Scientist: How does a binder cover a helical surface where greasy side chains lie right beside charged ones? It has to bury the former while compensating the latter for any water they lose. Our target is an HPt domain-containing protein from Arthrobacter, and the binder is a 69-residue minibinder.

Target: MSDRRISLSLVSVGTLRELSNQMGPDVCRQFVGNYMEMWDGRYSKLVSTLHMQDYPAALDVVLSIKISSHMAGADRLAKLAQHAEQLVHKQDQGGLVSMLESFRKCGEDTLHQLEQALPNV

Starting binder: SEEEAKERAKQLIERSKAALAEMPEPNPEFEEYLSELERMYRRAGGESDYEEAIFILEQLLLLIEAANQ

Computed backbone of the complex, before any changes:
Amino acid sequence: MSDRRISLSLVSVGTLRELSNQMGPDVCRQFVGNYMEMWDGRYSKLVSTLHMQDYPAALDVVLSIKISSHMAGADRLAKLAQHAEQLVHKQDQGGLVSMLESFRKCGEDTLHQLEQALPNV
Amino acid sequence: SEEEAKERAKQLIERSKAALAEMPEPNPEFEEYLSELERMYRRAGGESDYEEAIFILEQLLLLIEAANQ
């Protein structure tokens, strides 16, 4: 059965397969596992830096999310971080706060997809 | 410690620069990532900031080294 309206994947299996082919599946799993363990801390730091309106610190968190997500194949989360980066440069507090629920949900969904992908890399 | 983490991050930046210079073709994406990580390093205010940079730098260096082989 096929549903043509299913959302695009949050995780690029191709990126993970390439990482696994280049470095071996054990190193790939270790990298992705560390990435997943760090997500709650990164999200919490994003929330706290925006609450304090500490935009230099918020920029560091957003860049951390963008770069690490791209390396892990978490393309949707990397895109959210790229958009948030633009808003931080504008100091658009309302826009950034409005993105927090998207970050939380996308992060949770991304971690679930990574867990499903790891056994097959 | 903060001093140990700062020195480790600095060493990873230097290793990443050397590995990028060894690539047969320029990789603008890796260059941009390293540039952004250097910015984070210069702005780091404590041990946890350096540890965040170290995690990403270690993974970036692995990717650069894999691309060189």

Colleague: The binder meets that surface with its second and third helices. Every structure and outcome here is a computed prediction, untested by experiment.

Scientist: If E65Q and A66I are made together in helix 3, does predicted binding suffer?

Colleague: No, it improves, and this mutant becomes the baseline. Binder position 65 has no steady target contact either way, while Ile66 rests on target Gln22 as alanine does. Binder Arg39 gains a hydrogen bond to the backbone of target Pro56, but neither replacement can be credited alone.

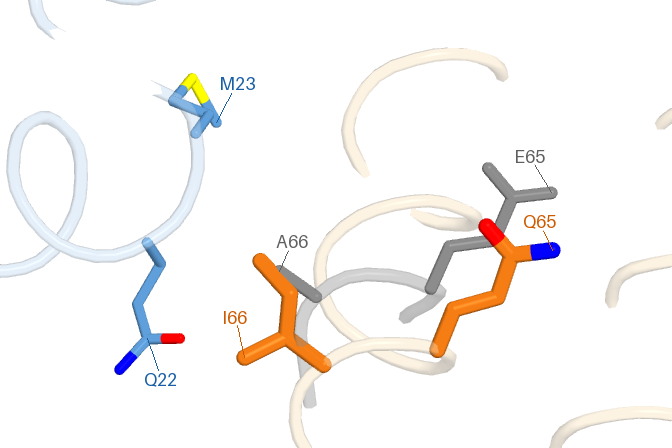
A66I and E65Q near target Gln22 and Met23, with old side chains gray, new ones orange and target residues blue. Only one of the repeated predictions is pictured each time, with dashes for its possible hydrogen bonds; a bond that most other predictions lack is treated as absent in the text.

Scientist: Would Y33V, in helix 2, strengthen the modelled grip?

Colleague: No, it weakens it. Binder Tyr33 spans target Ile67, His70 and Met71, whereas valine reaches only Ile67, probably being too short. Binder Glu36 also loses its salt bridge to target Lys66.

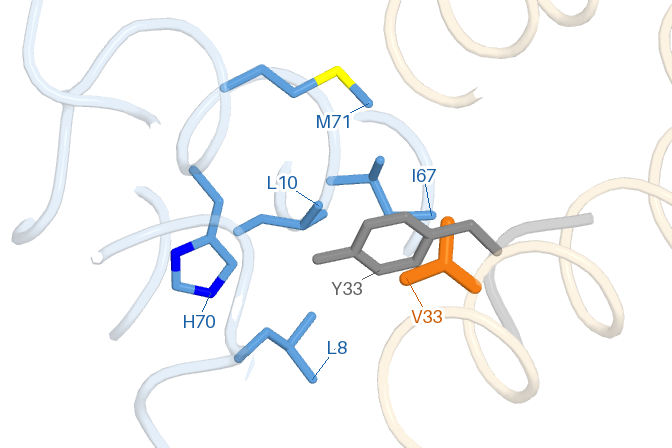
Y33V with target Ile67, His70 and Met71.

Scientist: Can R43K in helix 2 with L62Q in helix 3 be regarded as beneficial?

Colleague: No, the pair is predicted to be detrimental. Binder Arg43 lies against target Pro56 and forms a salt bridge with Asp60; lysine only grazes them. Binder Gln62 gives up leucine's contact with target Met23. Either loss could matter.

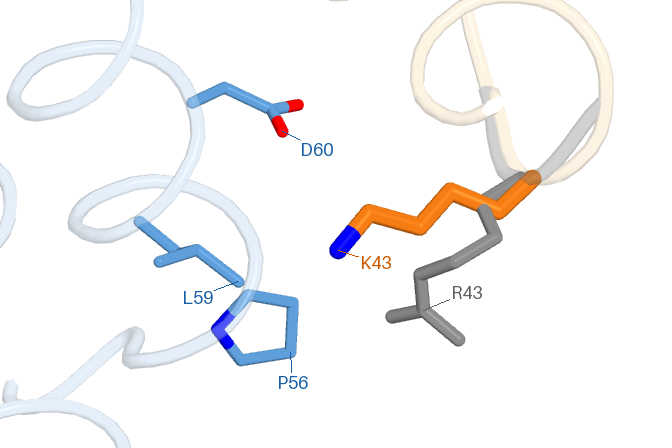
R43K with target Pro56, Leu59 and Asp60, the old binder overlaid on the new pose.

Scientist: With Y33D, would binding suffer?

Colleague: Yes, it is expected to. Like valine, aspartate keeps only target Ile67. It also brings a charge to a largely nonpolar patch, though the missing ring could explain both results.

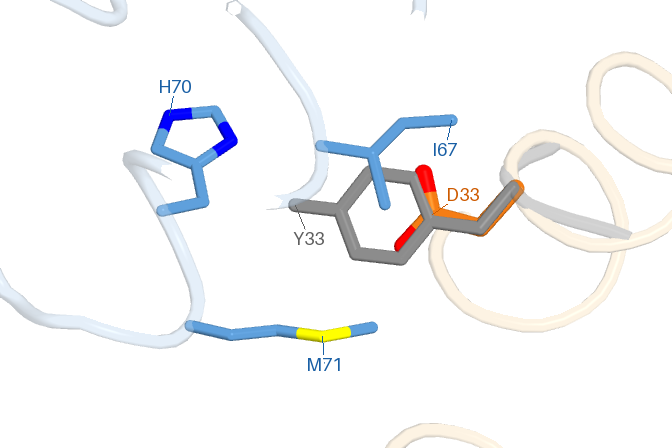
Y33D with target Ile67, His70 and Met71.

Scientist: Would R43Y tighten the grip?

Colleague: No, the modelled grip loosens. Tyrosine just brushes target Asp60 and cannot replace arginine's salt bridge. The contact with target Pro56 goes too.

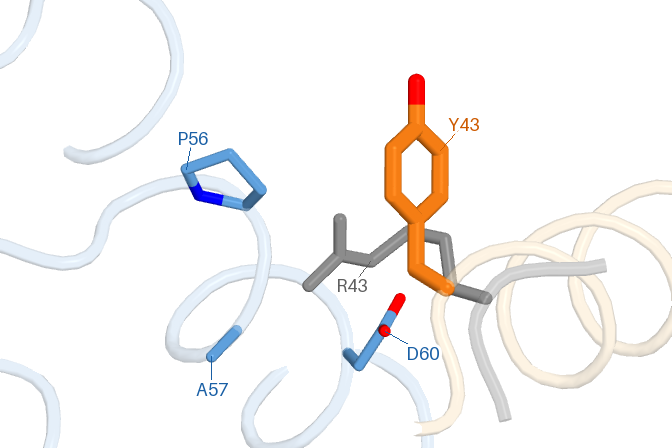
R43Y with target Pro56, Ala57 and Asp60.

Scientist: Are M40K in helix 2 and E52S in helix 3 beneficial together?

Colleague: No, they are predicted to be severely detrimental. In the baseline, binder Met40 sits against target Asp60, and binder Glu52 pairs with target Arg42 and hydrogen-bonds to Ser64. The mutant has no reliable placement, so its contacts cannot apportion blame.

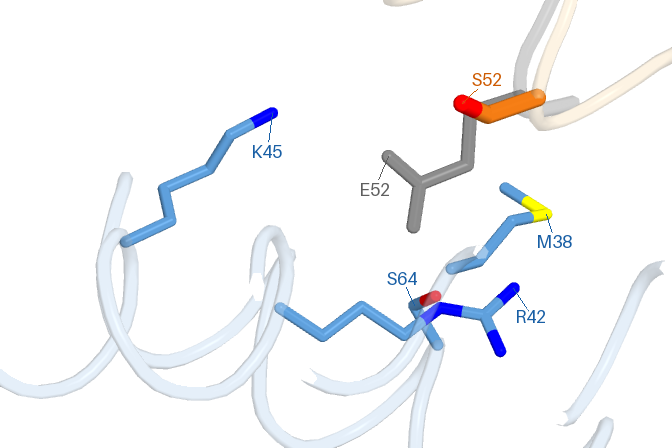
E52S with target Met38, Arg42, Lys45 and Ser64, the mutant overlaid on the earlier pose.

Scientist: If E52L is made alone, does binding suffer?

Colleague: No, it holds steady in the prediction. Leucine loses the salt bridge and hydrogen bond but still leans on target Arg42 and Ser64, while binder Met40 gains target Leu63. Nonpolar contact may compensate. The baseline keeps glutamate.

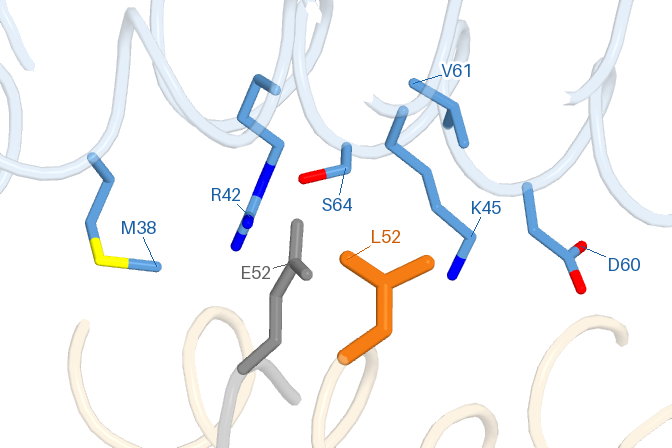
E52L with target Arg42, Ser64 and neighbours.

Scientist: Would I66S strengthen the hold?

Colleague: No, computed binding stays roughly where it is. Serine touches target Gln22 just as isoleucine does, suggesting this position asks little of its side chain. Isoleucine stays.

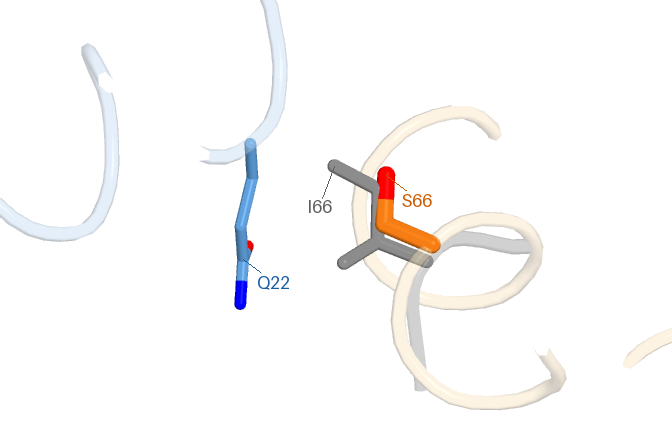
I66S with target Gln22.

Scientist: Can L37F in helix 2 with I56M in helix 3 be counted as beneficial?

Colleague: No, the prediction is unfavorable. Binder Leu37 has no steady target contact in the baseline, but binder Ile56 nestles against target Ser64, Ile67 and Met71. The mutant's position is uncertain; either change in shape might disturb the fit.

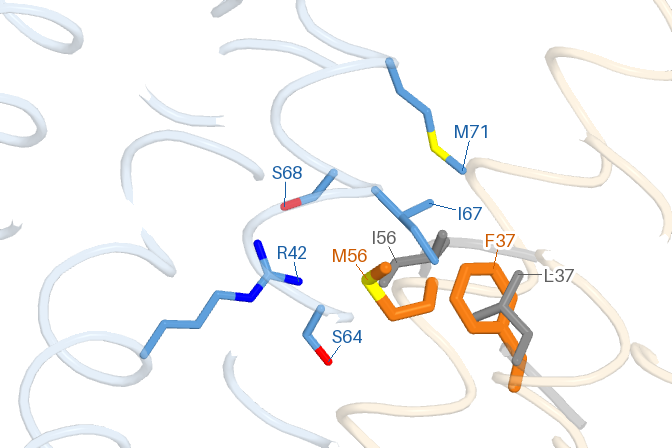
I56M and L37F with target Ser64, Ile67, Met71 and neighbours.

Scientist: Would binding suffer with M40H?

Colleague: Yes, predicted binding falls sharply, with no dependable pose. Methionine's flexible, uncharged chain may fit beside target Asp60 in a way that a rigid, polar ring cannot. The M40K mutant is consistent with that, although it carries another replacement.

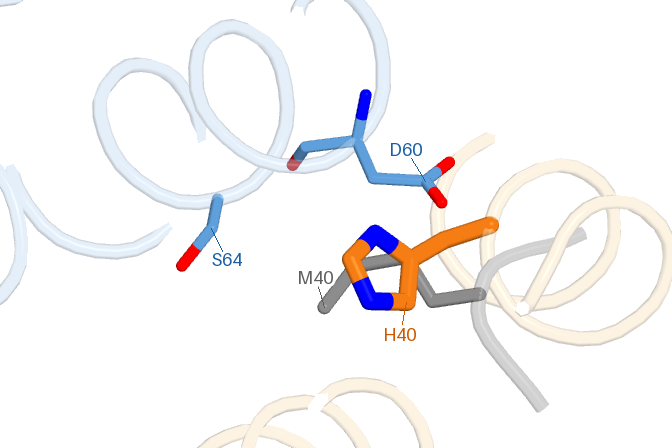
M40H with target Asp60 and Ser64.

Scientist: Would R43K by itself strengthen the grip?

Colleague: No, the predicted grip weakens, even though lysine now bridges to target Asp60 and hydrogen-bonds to the Pro56 backbone. Arginine's close packing on both is missing, and binder Arg39 loses its own bond to Pro56. Positive charge alone seems insufficient.

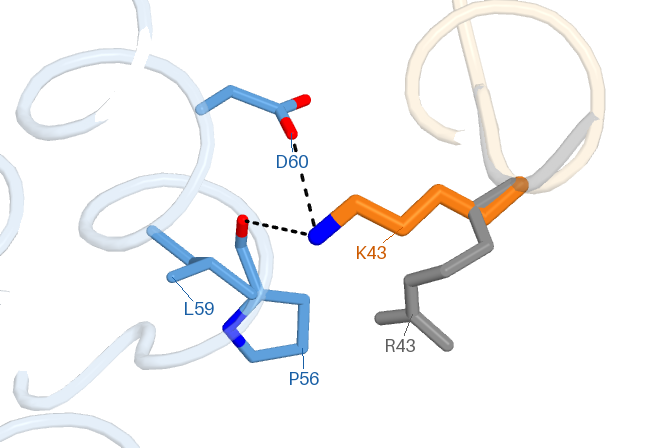
R43K with target Pro56, Leu59 and Asp60, the old binder overlaid on the new pose.

Scientist: Is R43E beneficial?

Colleague: No, it is modelled as detrimental, and the binder's placement becomes unreliable. Glutamate would face target Asp60 with the same charge, plausibly turning attraction into repulsion.

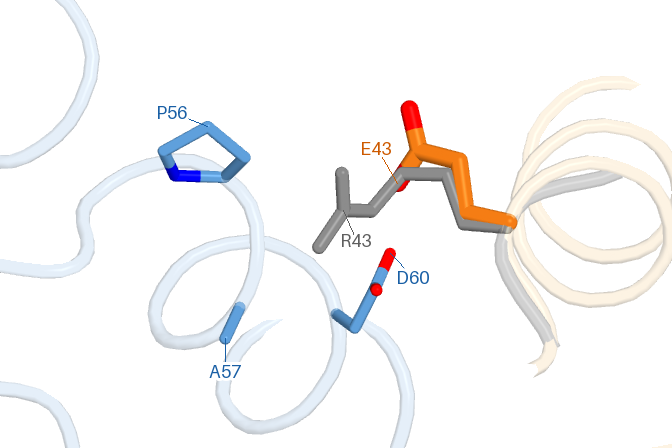
R43E with target Pro56, Ala57 and Asp60, the mutant overlaid on the earlier pose.

Scientist: And does R43N cost any binding?

Colleague: Yes, it is predicted to, again without a trustworthy pose. Asparagine is short and neutral. Taken together, these replacements suggest that target Pro56 and Asp60 favor arginine's combination of reach, charge and a broad, flat tip.

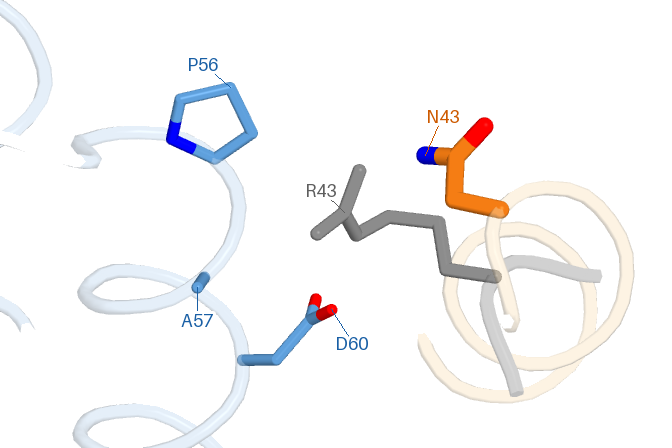
R43N with target Pro56, Ala57 and Asp60.

Scientist: Would L62I firm up the grip?

Colleague: No, modelled binding hardly moves. Both isomers offer a similar greasy surface to target Met23, so the branch point seems unimportant. Leucine remains.

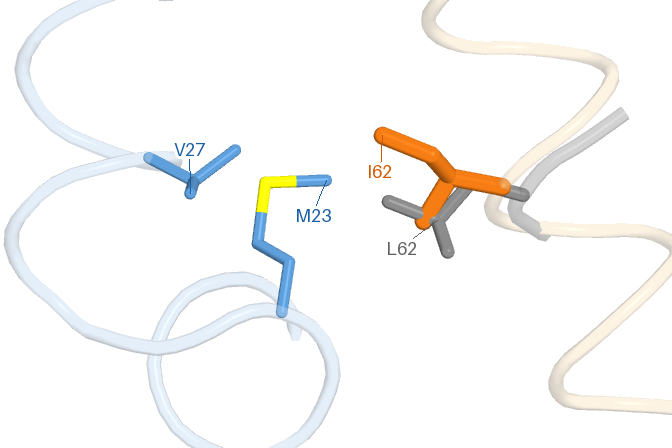
L62I with target Met23 and Val27.

Scientist: Can R39F, in helix 2, be regarded as beneficial?

Colleague: No, it is predicted to be inconsequential, and arginine stays. Phenylalanine surrenders the bond to target Pro56 and the salt bridge to Asp60, but keeps Leu59 and adds the target's Leu63. Binder Leu37 also reaches target Ile67. Hydrophobic gains may balance polar losses.

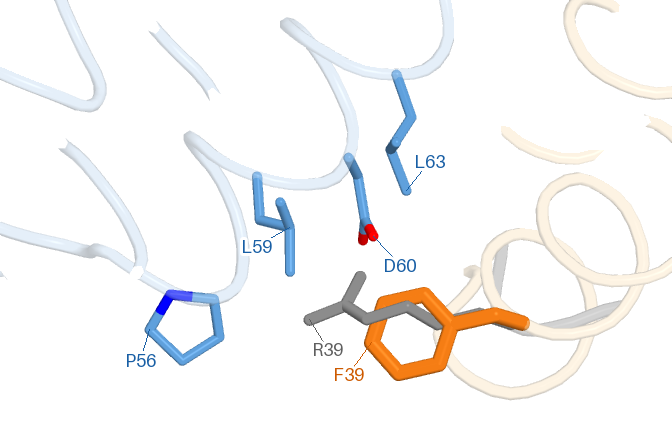
R39F with target Pro56, Leu59, Asp60 and Leu63.

Scientist: If I56Q is made, does binding suffer?

Colleague: Yes, heavily in the prediction, and no convincing pose emerges. Isoleucine covers target Ser64, Ile67 and Met71. Burying an amide there probably costs water contacts that this mostly nonpolar patch cannot repay.

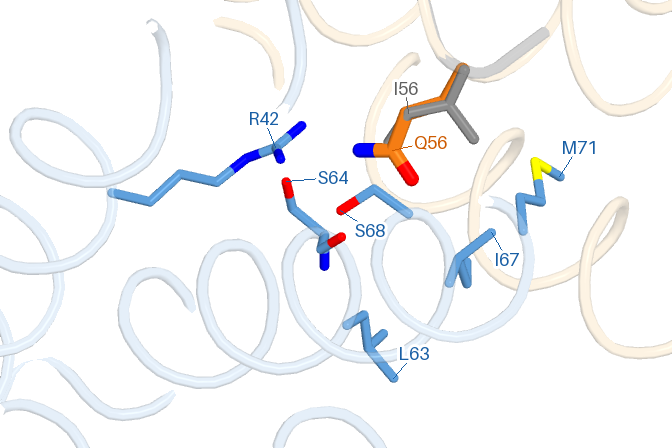
I56Q with target Ser64, Ile67, Met71 and neighbours, the mutant overlaid on the earlier pose.

Scientist: Would L63I, in the binder's helix 3, strengthen its hold?

Colleague: No, expected binding is about the same. Leucine skims target Leu19 and Met71, while isoleucine settles onto Met71. Binder Gln59 gains that methionine as binder Leu60 loses it, so contact seems merely redistributed. The baseline is unchanged.

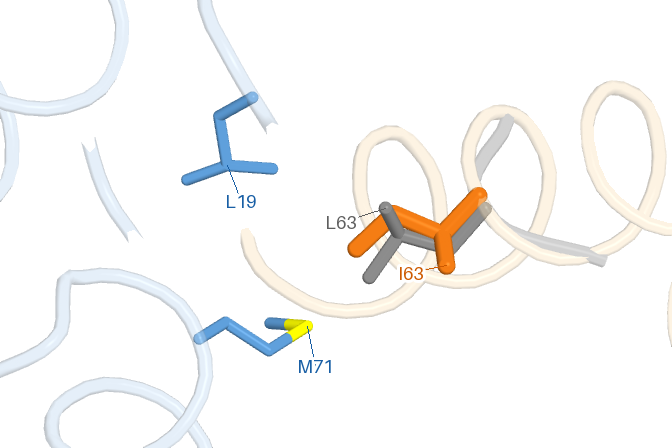
L63I with target Leu19 and Met71.

Scientist: Can Y33W be considered beneficial?

Colleague: Yes, it is predicted to be highly beneficial, and becomes the baseline. Tryptophan meets the same target Ile67, His70 and Met71, but its larger ring probably covers them more fully, which fits the losses with valine and aspartate. Binder Leu37 gains target Ile67 and binder Met40 gains target Leu63, although binder Glu52 loses its hydrogen bond to target Ser64.

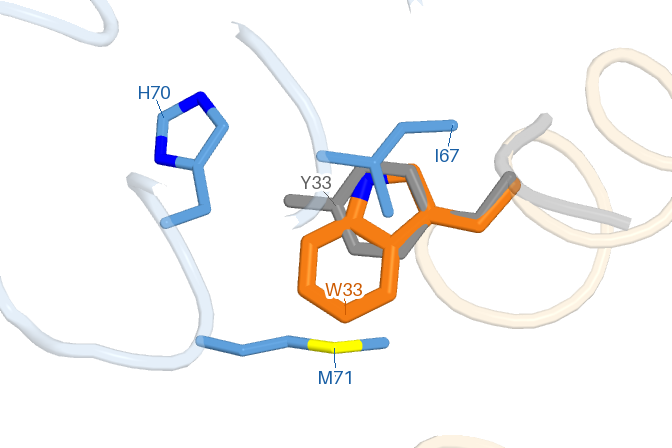
Y33W with target Ile67, His70 and Met71.

Scientist: With F55N in helix 3, would binding suffer?

Colleague: No, predicted binding improves, and the replacement is kept. Phenylalanine lies against target Phe31, Asn34, Tyr35 and Met38. Asparagine keeps Met38 and hydrogen-bonds to Asn34 and Arg42, while binder Glu52 regains its bond to target Ser64. Some packing is lost, but here an amide has polar partners, which may explain why it does better than the ring.

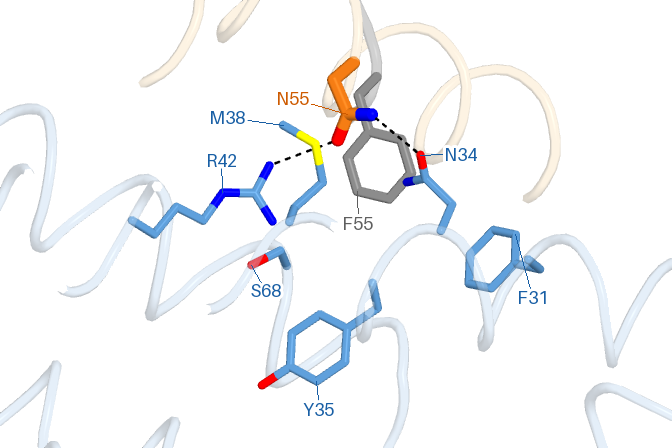
F55N with target Phe31, Asn34, Tyr35, Met38 and Arg42.

Scientist: Which design comes out best overall?

Colleague: The one carrying Y33W, F55N, E65Q and A66I. It is predicted to bind far better than the start, with a confidently modelled interface.

Final binder: SEEEAKERAKQLIERSKAALAEMPEPNPEFEEWLSELERMYRRAGGESDYEEAINILEQLLLLIQIANQ

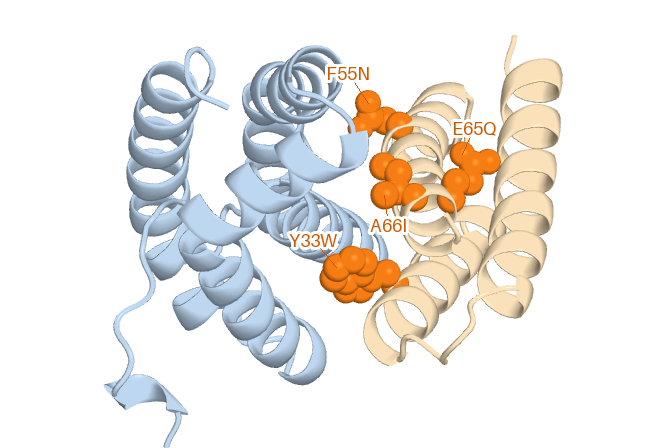
The final complex, target pale blue and binder pale orange, with side chains that differ from the start as orange spheres.

Scientist: So what does this target want from a binder?

Colleague: The predictions favor a large aromatic, tryptophan, at binder position 33 over target Ile67, His70 and Met71, with binder Ile56 covering target Ser64 and Ile67. Around target Asp60 they favor binder Met40 and, specifically, Arg43. At binder position 55 they prefer asparagine, bonding to target Asn34 and Arg42. Binder positions 39, 52, 62, 63 and 66 each tolerate an alternative, so not every salt bridge appears essential. They argue against small side chains at 33, histidine at 40, a polar amide at 56, and giving up arginine at 43, even for lysine.